# Fitting an antibody to the helices and strand of a PqqD protein

The antibody Fv studied here covers a patch of a PqqD family protein from Thioclava, where helices meet a short strand and its adjoining loop. The surface mixes hydrophobic side chains with acidic ones. All structures and effects below are computed predictions about the interface, and none has been confirmed by experiment.

Target sequence: MNAMSQYRVRSECVACPYGDGVAILDLNSNAYFSLDSIGAIVWNLLGDEKSVEEIIDTISGAYSVPRDTVAEDVSVLLTDLHENGLVEAS

Starting design: VH: QVQLVQSGAEVKKPGASVKVSCKASGYIFSFYYMNWMRQAPGQGLEWMGWIRRAFGNIKYADKFQGRVTFTLDTSISTAYMELSRLRSDDTAVYYCARNGPDDNRVVAYWGQGTLVTVSS VL: DVVMTQSPLSLPVTLGQPASISCRSSQSLLDSNGNTFLHWYLQKPGQSPQLLIYKVSNRFSGVPDRFSGSGSGTDFTLKISRVEAEDVGVYYCMQSLQAPYTFGQGTKLEIK

Structure prediction before any mutation:
Amino acid sequence: MNAMSQYRVRSECVACPYGDGVAILDLNSNAYFSLDSIGAIVWNLLGDEKSVEEIIDTISGAYSVPRDTVAEDVSVLLTDLHENGLVEAS
Amino acid sequence: QVQLVQSGAEVKKPGASVKVSCKASGYIFSFYYMNWMRQAPGQGLEWMGWIRRAFGNIKYADKFQGRVTFTLDTSISTAYMELSRLRSDDTAVYYCARNGPDDNRVVAYWGQGTLVTVSS
Amino acid sequence: DVVMTQSPLSLPVTLGQPASISCRSSQSLLDSNGNTFLHWYLQKPGQSPQLLIYKVSNRFSGVPDRFSGSGSGTDFTLKISRVEAEDVGVYYCMQSLQAPYTFGQGTKLEIK
Repeated sequence: MNAMSQYRVRSECVACPYGDGVAILDLNSNAYFSLDSIGAIVWNLLGDEKSVEEIIDTISGAYSVPRDTVAEDVSVLLTDLHENGLVEAS
Repeated sequence: QVQLVQSGAEVKKPGASVKVSCKASGYIFSFYYMNWMRQAPGQGLEWMGWIRRAFGNIKYADKFQGRVTFTLDTSISTAYMELSRLRSDDTAVYYCARNGPDDNRVVAYWGQGTLVTVSS
Repeated sequence: DVVMTQSPLSLPVTLGQPASISCRSSQSLLDSNGNTFLHWYLQKPGQSPQLLIYKVSNRFSGVPDRFSGSGSGTDFTLKISRVEAEDVGVYYCMQSLQAPYTFGQGTKLEIK
């Protein structure tokens, strides 16, 4: 198990509820993004400055998916968020 | 284990539509791309597009734009591909496939395929 | 569209001998971040394609080390150091640099 990179929400990104998830506006690019309910959990925990390990623990506790799988899946989402300019490495 | 299980074979007449399902298990469904490919009998592979739920994005190959629709039902971890106005040259095995964990543009895990036969 | 051209299209090989498959793209597959989006798949008889090599030279999980990939720009090679009976099938190269993602025509590998 390697230490995960840490991330934080970019200050220029604002979010609001949208359906069962969130919509995110990047104020710099005016681009719009949406996340479903489980993606919104990840986003909200990042906004609460939770570590990636805390996010993995929260998702693992709420869903019947093995922790190793959750760690991989969360890493995929965080990489997507980073590549789309919604989060930055901290 | 990542597993993609597709719906069974279909026989259609020209002009009809077909909807192929792809049920996923073993991962958080909405965090990944689902790609769709097809393969005509004895021929090579053709990419049709991808869909992802986490950002609500869809990309269709231009060749299929206007005839293909990708949808998701996240409550049952299932992706759908619907192809309308079928022609005989749409006869093919249709595949769903998920990206790998290392890069979203790497197509890694494939369903078993669904044969769609279009004949009059 | 990026055209992917494989050679040979038919590859009879003696069991235990090496095999080499060439793939050429109509344009560079290198992106602005230094990644090259060229991948190799094997479709065994009656099965779905399976990923062997991604981004030129990275072996996918569970792929034996007798498979290796190399190349750059527009010219790429898949090598099998010692062909096994289970390696029979059709090999495809594929680019995912830009939509539409495109595949080569396939190379049918057979044991002679």

Numbering is sequential along each chain. The starting contacts come from VH rather than VL, and every edit is in VH. Each design is compared with the parent sequence, meaning the best one so far.

## CDR-H1 and CDR-H2

How does VH Y33K, in CDR-H1, affect predicted binding?

Result: Predicted binding is stronger, and Y33K enters the parent sequence. VH Tyr33 only grazes target Asp80, and the lysine makes no lasting contact, so contacts do not explain the gain. A positive charge may suit this acidic surface.

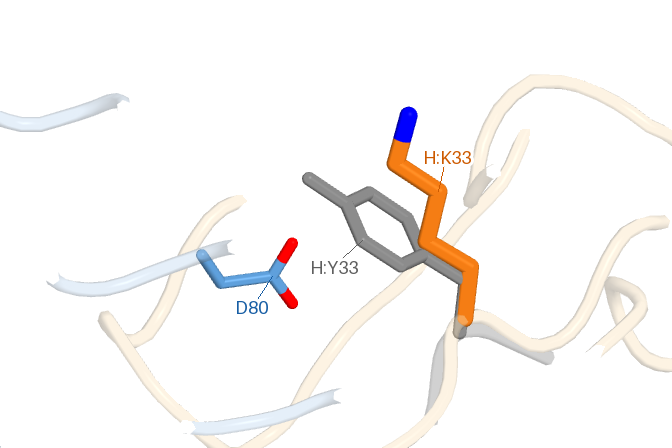
VH Y33K near target Asp80, with the old side chain gray, the new one orange and the target's residues blue. These views use one predicted model apiece and draw its polar contacts as dashes; the discussion ignores those that don't recur across predictions.

What happens with VH S30L/R53Y, which spans both loops?

Result: Predicted affinity decreases sharply, and the parent sequence stays. VH Ser30 hydrogen-bonds to target Asp36, while VH Arg53 rests against that aspartate and bonds to target Ser34. The new design cannot be placed reliably, so losing these polar partners is only a plausible cause.

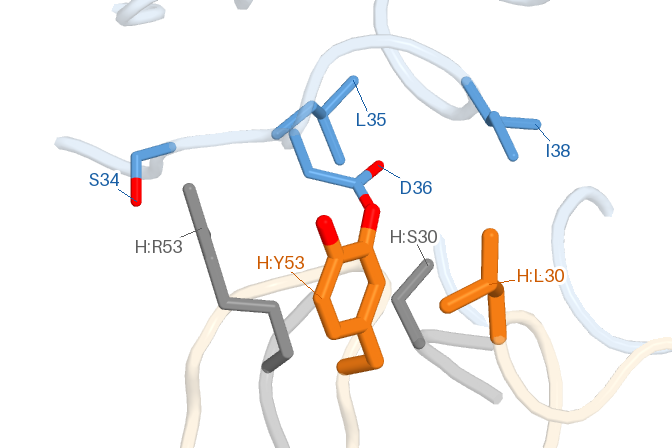
VH S30L/R53Y with target Ser34, Leu35, Asp36 and Ile38.

What does the larger ring of VH Y27W do in CDR-H1?

Result: Predicted binding is weaker, and the edit is dropped. Either ring merely brushes target Thr69 and Asp73, leaving the loss unexplained.

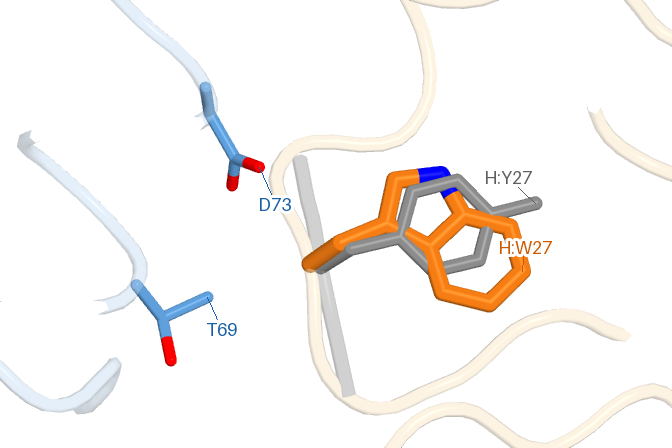
VH Y27W with target Thr69 and Asp73.

How does VH A54V/G56Q, enlarging two CDR-H2 residues, fare?

Result: Predicted affinity increases, and both edits are kept. The original residues hardly reach the target. VH Val54 now lies against target Asp36 and Leu77 and forms a backbone hydrogen bond with Asp36, while VH Gln56 bonds to target Ser34. Among other shifts, VH Phe55 trades target Phe33 for Leu35 and Leu77. Fuller packing may help, though neither edit can be credited alone.

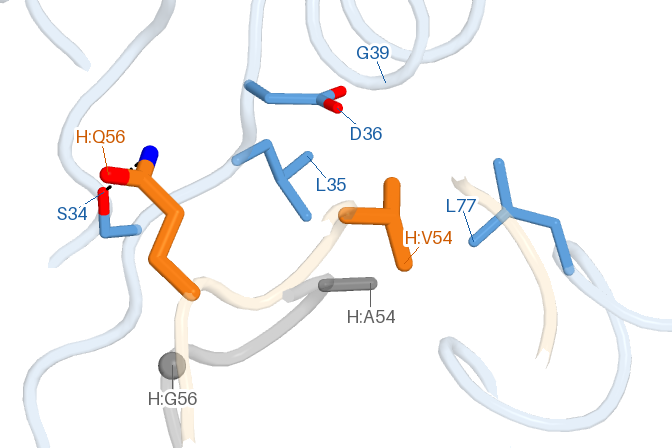
VH A54V/G56Q with target Ser34, Leu35, Asp36, Gly39 and Leu77.

## Along the target's Glu72 to Asp80 helix

What follows from VH Y32N in CDR-H1?

Result: Predicted binding is much weaker, so the tyrosine stays. Asparagine preserves the hydrogen bond to target Asp73 but loses the ring's packing against Asp73 and Val76. That packing seems important, since a new salt bridge from VH Arg98 to target Asp73 does not compensate.

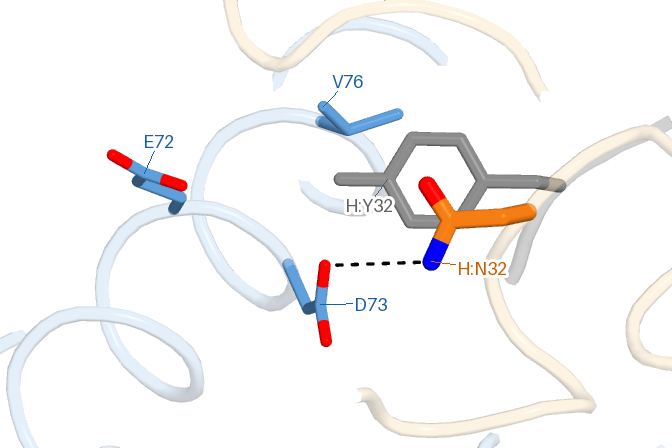
VH Y32N with target Glu72, Asp73 and Val76.

How does VH Y32L/F55Y compare with the parent sequence?

Result: Predicted affinity decreases greatly, and neither edit is kept. VH Leu32 loses the tyrosine's hold on target Asp73 and Val76, and VH Ile28 also lets go of Asp73. VH Tyr55 still meets target Leu35 and Leu81 and adds a hydrogen bond to Asp80. The loosened CDR-H1 is a likely cause, but the edits are not separated.

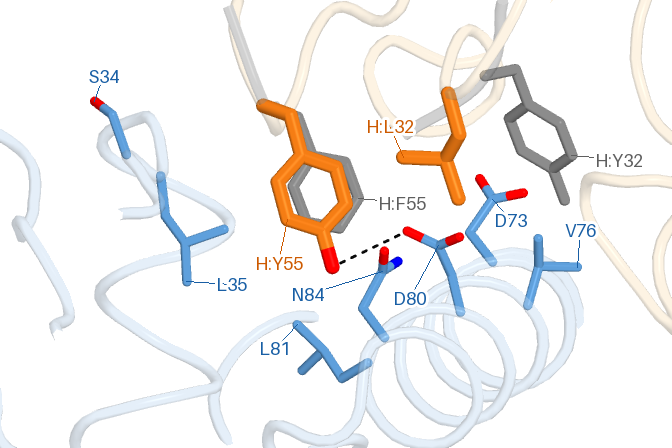
VH Y32L/F55Y with target Ser34, Leu35, Asp73, Val76, Asp80, Leu81 and Asn84.

What is the effect of VH N57Q/P101S, in CDR-H2 and CDR-H3?

Result: Predicted binding is stronger, and the pair joins the parent sequence. VH Ser101 keeps proline's contact with target Glu72 and adds a hydrogen bond, which proline cannot donate. Neither residue at VH 57 holds the target. VH Phe55 regains target Phe33, while VH Val54 releases target Asp36. The new bond may contribute, though its share is unknown.

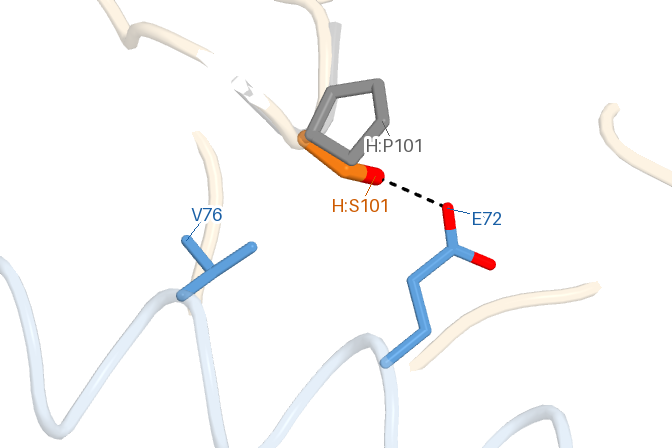
VH P101S with target Glu72 and Val76.

Where does VH F31S/F55R take predicted affinity?

Result: It decreases steeply, and both phenylalanines stay. VH Phe31 nestles among target Ile38, Gly39, Asp73, Val74 and Leu77. VH Phe55 meets target Phe33, Asp80, Leu81, Asn84 and Leu86. No dependable pose emerges for the design, but polar replacements probably suit these largely hydrophobic sites poorly.

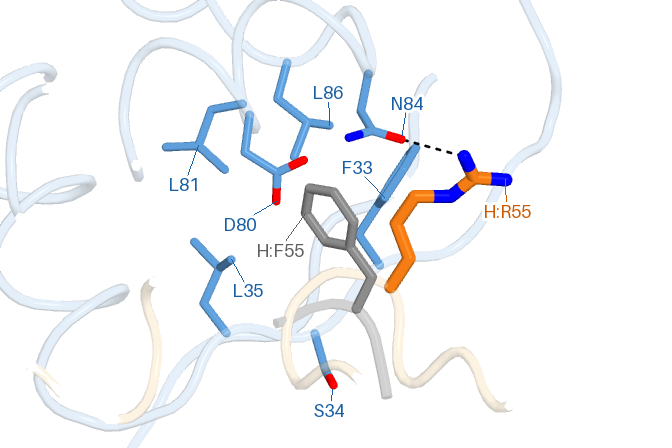
VH F55R with target Phe33, Ser34, Leu35, Asp80, Leu81, Asn84 and Leu86.

What comes of VH Q57S/S101L?

Result: Predicted binding is far weaker, and the design is set aside. VH Leu101 touches target Glu72 and Val76 but gives up serine's hydrogen bond, while VH 57 still has no steady partner. The glutamate may prefer a small polar neighbor, although CDR-H2 contacts also rearrange.

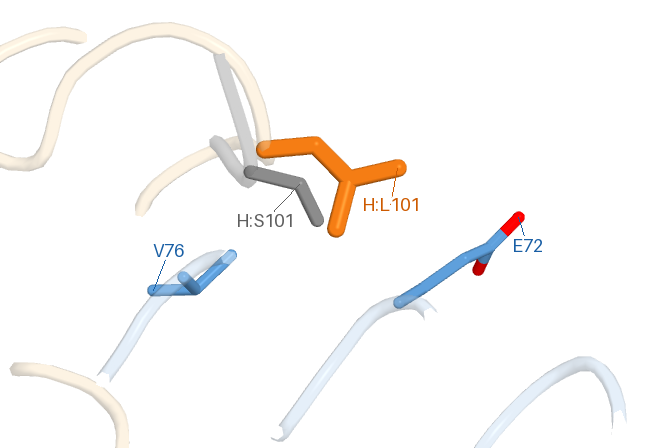
VH S101L with target Glu72 and Val76.

## Between the target's Phe33 and Leu81

How does VH I28L/F55K perform?

Result: Predicted affinity decreases, leaving the parent sequence unchanged. VH Leu28 reproduces isoleucine's contacts with target Ile38 and Asp73. VH Lys55 keeps target Phe33 and hydrogen-bonds to Asn84, but loses Asp80, Leu81 and Leu86, which may explain the decline.

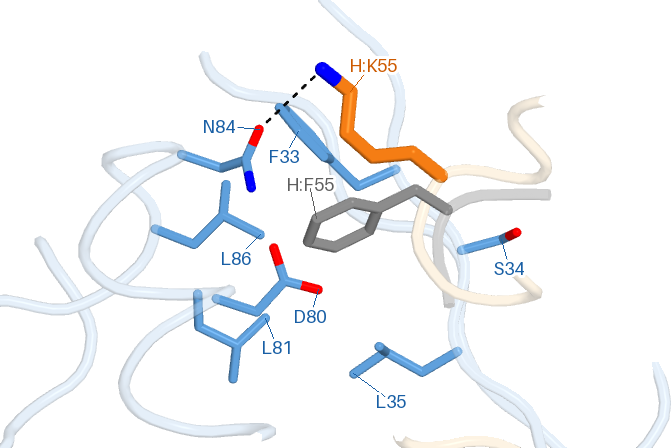
VH F55K with target Phe33, Ser34, Leu35, Asp80, Leu81, Asn84 and Leu86.

What do the two arginines of VH F55R/N104R bring?

Result: Much weaker predicted binding, so neither is retained. In CDR-H3, VH Arg104 replaces a hydrogen bond to target Asp80 with salt bridges to Asp80 and Glu83. VH Arg55 bonds to target Asn84 but leaves Leu81 and Leu86. Charge pairing apparently cannot make up for the ring.

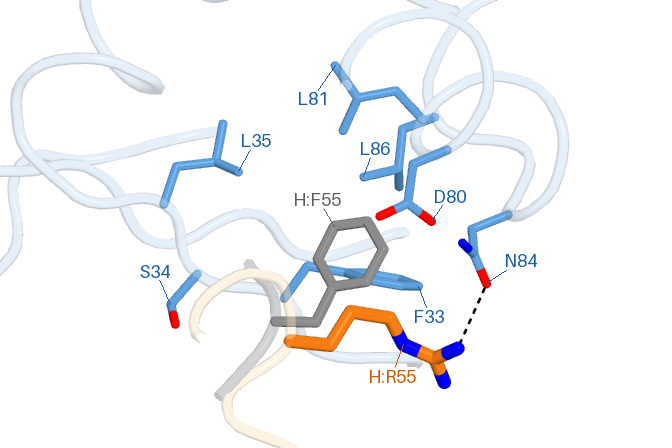
VH F55R with target Phe33, Ser34, Leu35, Asp80, Leu81, Asn84 and Leu86.

What about the uncharged pair VH I28V/F55Q?

Result: Predicted affinity decreases sharply, and the pair is dropped. VH Val28 retains isoleucine's contacts. VH Gln55 touches target Phe33 and bonds to Asn84, but loses both leucines and the backbone bond to target Ser34. These losses may matter, as may valine's smaller size.

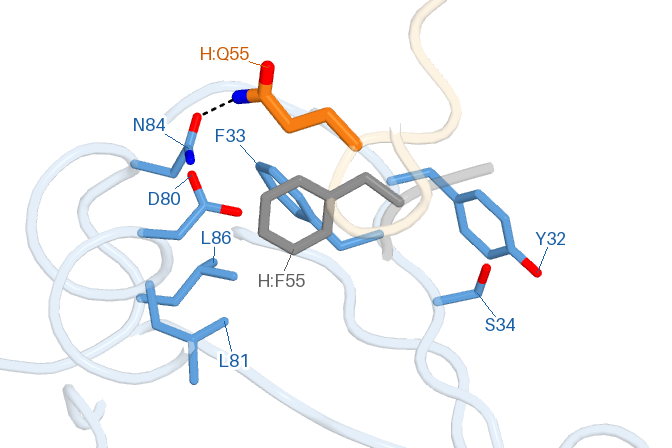
VH F55Q with the target's Tyr32, Phe33, Ser34, Asp80, Leu81, Asn84 and Leu86.

How does predicted binding respond to VH V54S/F55E?

Result: It is far weaker, and the parent sequence stands. VH Ser54 exchanges valine's packing against target Leu35 and Leu77 for a hydrogen bond to Asp80. VH Glu55 only skims target Phe33 and Ser34. Lost hydrophobic contact and repulsion from target Asp80 could both contribute.

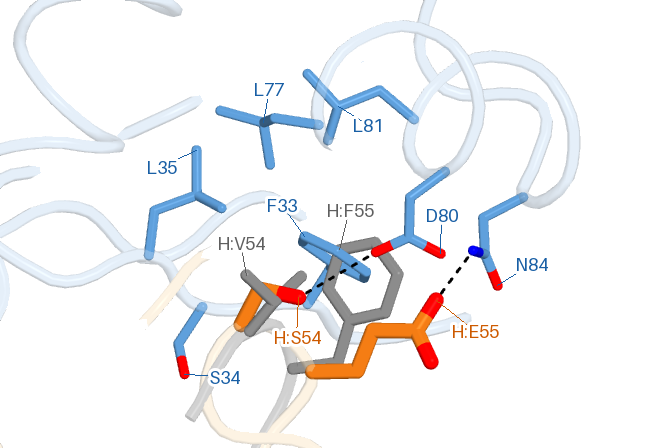
VH V54S/F55E with target Phe33, Ser34, Leu35, Leu77, Asp80, Leu81 and Asn84.

## Around the target's Asp73 and Ser34

What does VH Y27P/Y32F do in CDR-H1?

Result: Predicted affinity decreases greatly, so both tyrosines remain. VH Tyr27 sits at the interface's edge, while VH Tyr32 hydrogen-bonds to target Asp73. The design's pose is too uncertain to read. Phenylalanine lacks the bonding hydroxyl and proline could distort the loop, so either might be responsible.

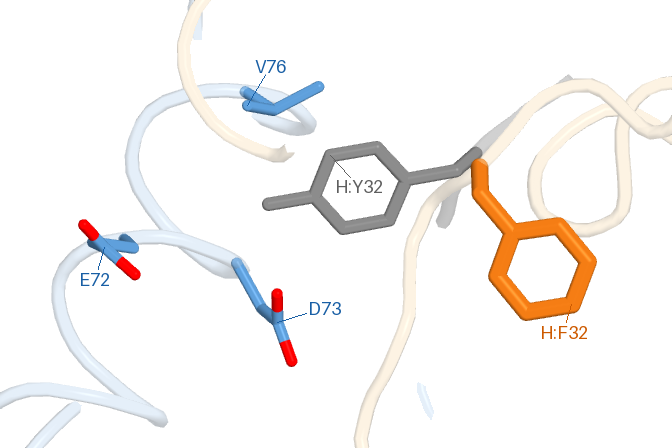
VH Y32F with target Glu72, Asp73 and Val76.

What does VH F55N do by itself?

Result: Predicted binding is weaker, and the edit is not kept. Asparagine retains target Phe33 and the backbone bond to Ser34 but no longer packs against Asp80, Leu81, Asn84 or Leu86. VH Asn104 also loses its bond to target Asp80. This single edit suggests that the ring's reach matters.

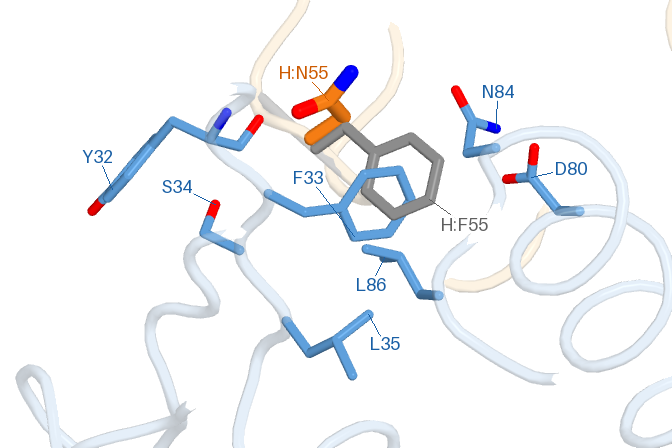
VH F55N with the target's Tyr32, Phe33, Ser34, Leu35, Asp80, Asn84 and Leu86.

How does VH I28K/Q56Y turn out?

Result: Predicted affinity decreases steeply, and the design is discarded. In the parent sequence, VH Ile28 leans on target Ile38 and Asp73, and VH Gln56 bonds to target Ser34. Without a trustworthy new pose, a misplaced charge or a crowded strand remains conjecture.

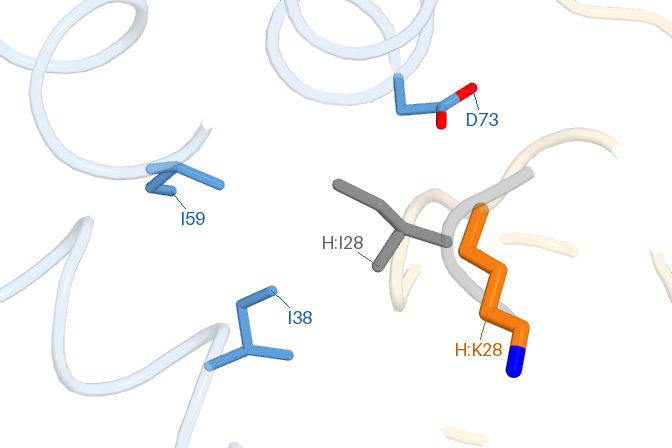
VH I28K laid onto the parent sequence's pose, with target Ile38, Ile59 and Asp73.

What happens when VH I28A/F55I keeps both positions hydrophobic?

Result: Predicted binding is much weaker, and neither edit carries forward. The pose shifts, taking VH Ala28 from target Ile38 and Asp73 to Tyr63. VH Ile55 retains target Leu81 and Leu86 but loses Phe33 and the Ser34 bond, and VH Ser30 releases target Asp36. Size and shape appear to matter alongside hydrophobicity.

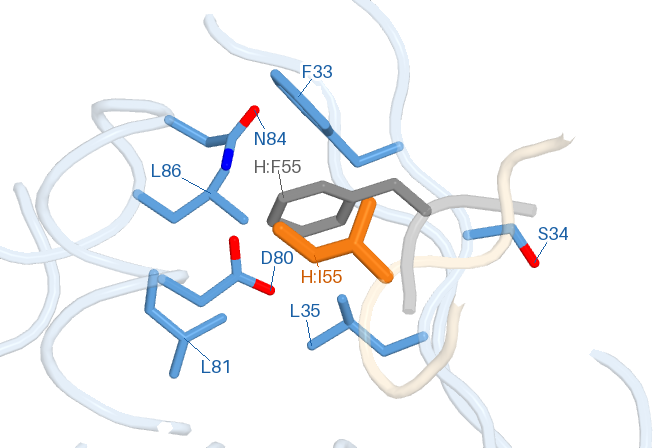
VH F55I with target Phe33, Ser34, Leu35, Asp80, Leu81, Asn84 and Leu86.

## The whole interface

The best design carries VH Y33K/A54V/G56Q/N57Q/P101S, and its predicted binding is far stronger than the starting design's.

Final design: VH: QVQLVQSGAEVKKPGASVKVSCKASGYIFSFYKMNWMRQAPGQGLEWMGWIRRVFQQIKYADKFQGRVTFTLDTSISTAYMELSRLRSDDTAVYYCARNGSDDNRVVAYWGQGTLVTVSS VL: DVVMTQSPLSLPVTLGQPASISCRSSQSLLDSNGNTFLHWYLQKPGQSPQLLIYKVSNRFSGVPDRFSGSGSGTDFTLKISRVEAEDVGVYYCMQSLQAPYTFGQGTKLEIK

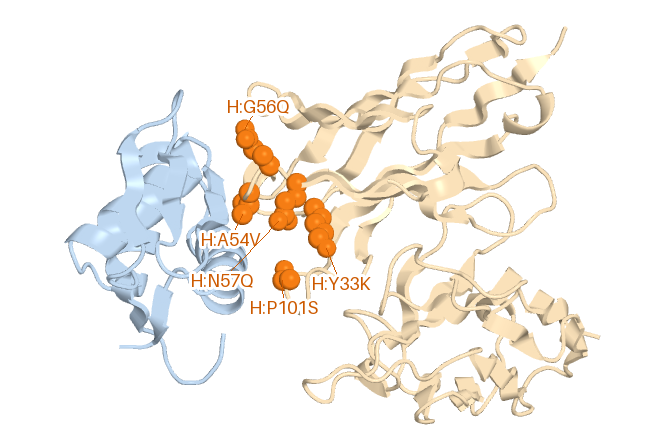
The final complex, with the target pale blue, the binder pale orange and side chains that differ from the start as orange spheres.

The predictions favor a hydrophobic center of VH Ile28, Phe31, Tyr32 and Phe55. Single edits support the rings of VH Tyr32, over target Asp73 and Val76, and VH Phe55, between target Phe33 and Leu81. Evidence for VH Ile28 and Phe31 comes only from contacts and paired edits.

Around this center, the predictions favor lysine at VH 33 and, again from paired edits, valine at VH 54 and hydrogen-bonding residues at VH 56 and 101, facing target Ser34 and Glu72. They disfavor tryptophan at VH 27, bulky replacements for the polar contacts at the rim, and trading the central rings for smaller or charged side chains, even when new salt bridges form.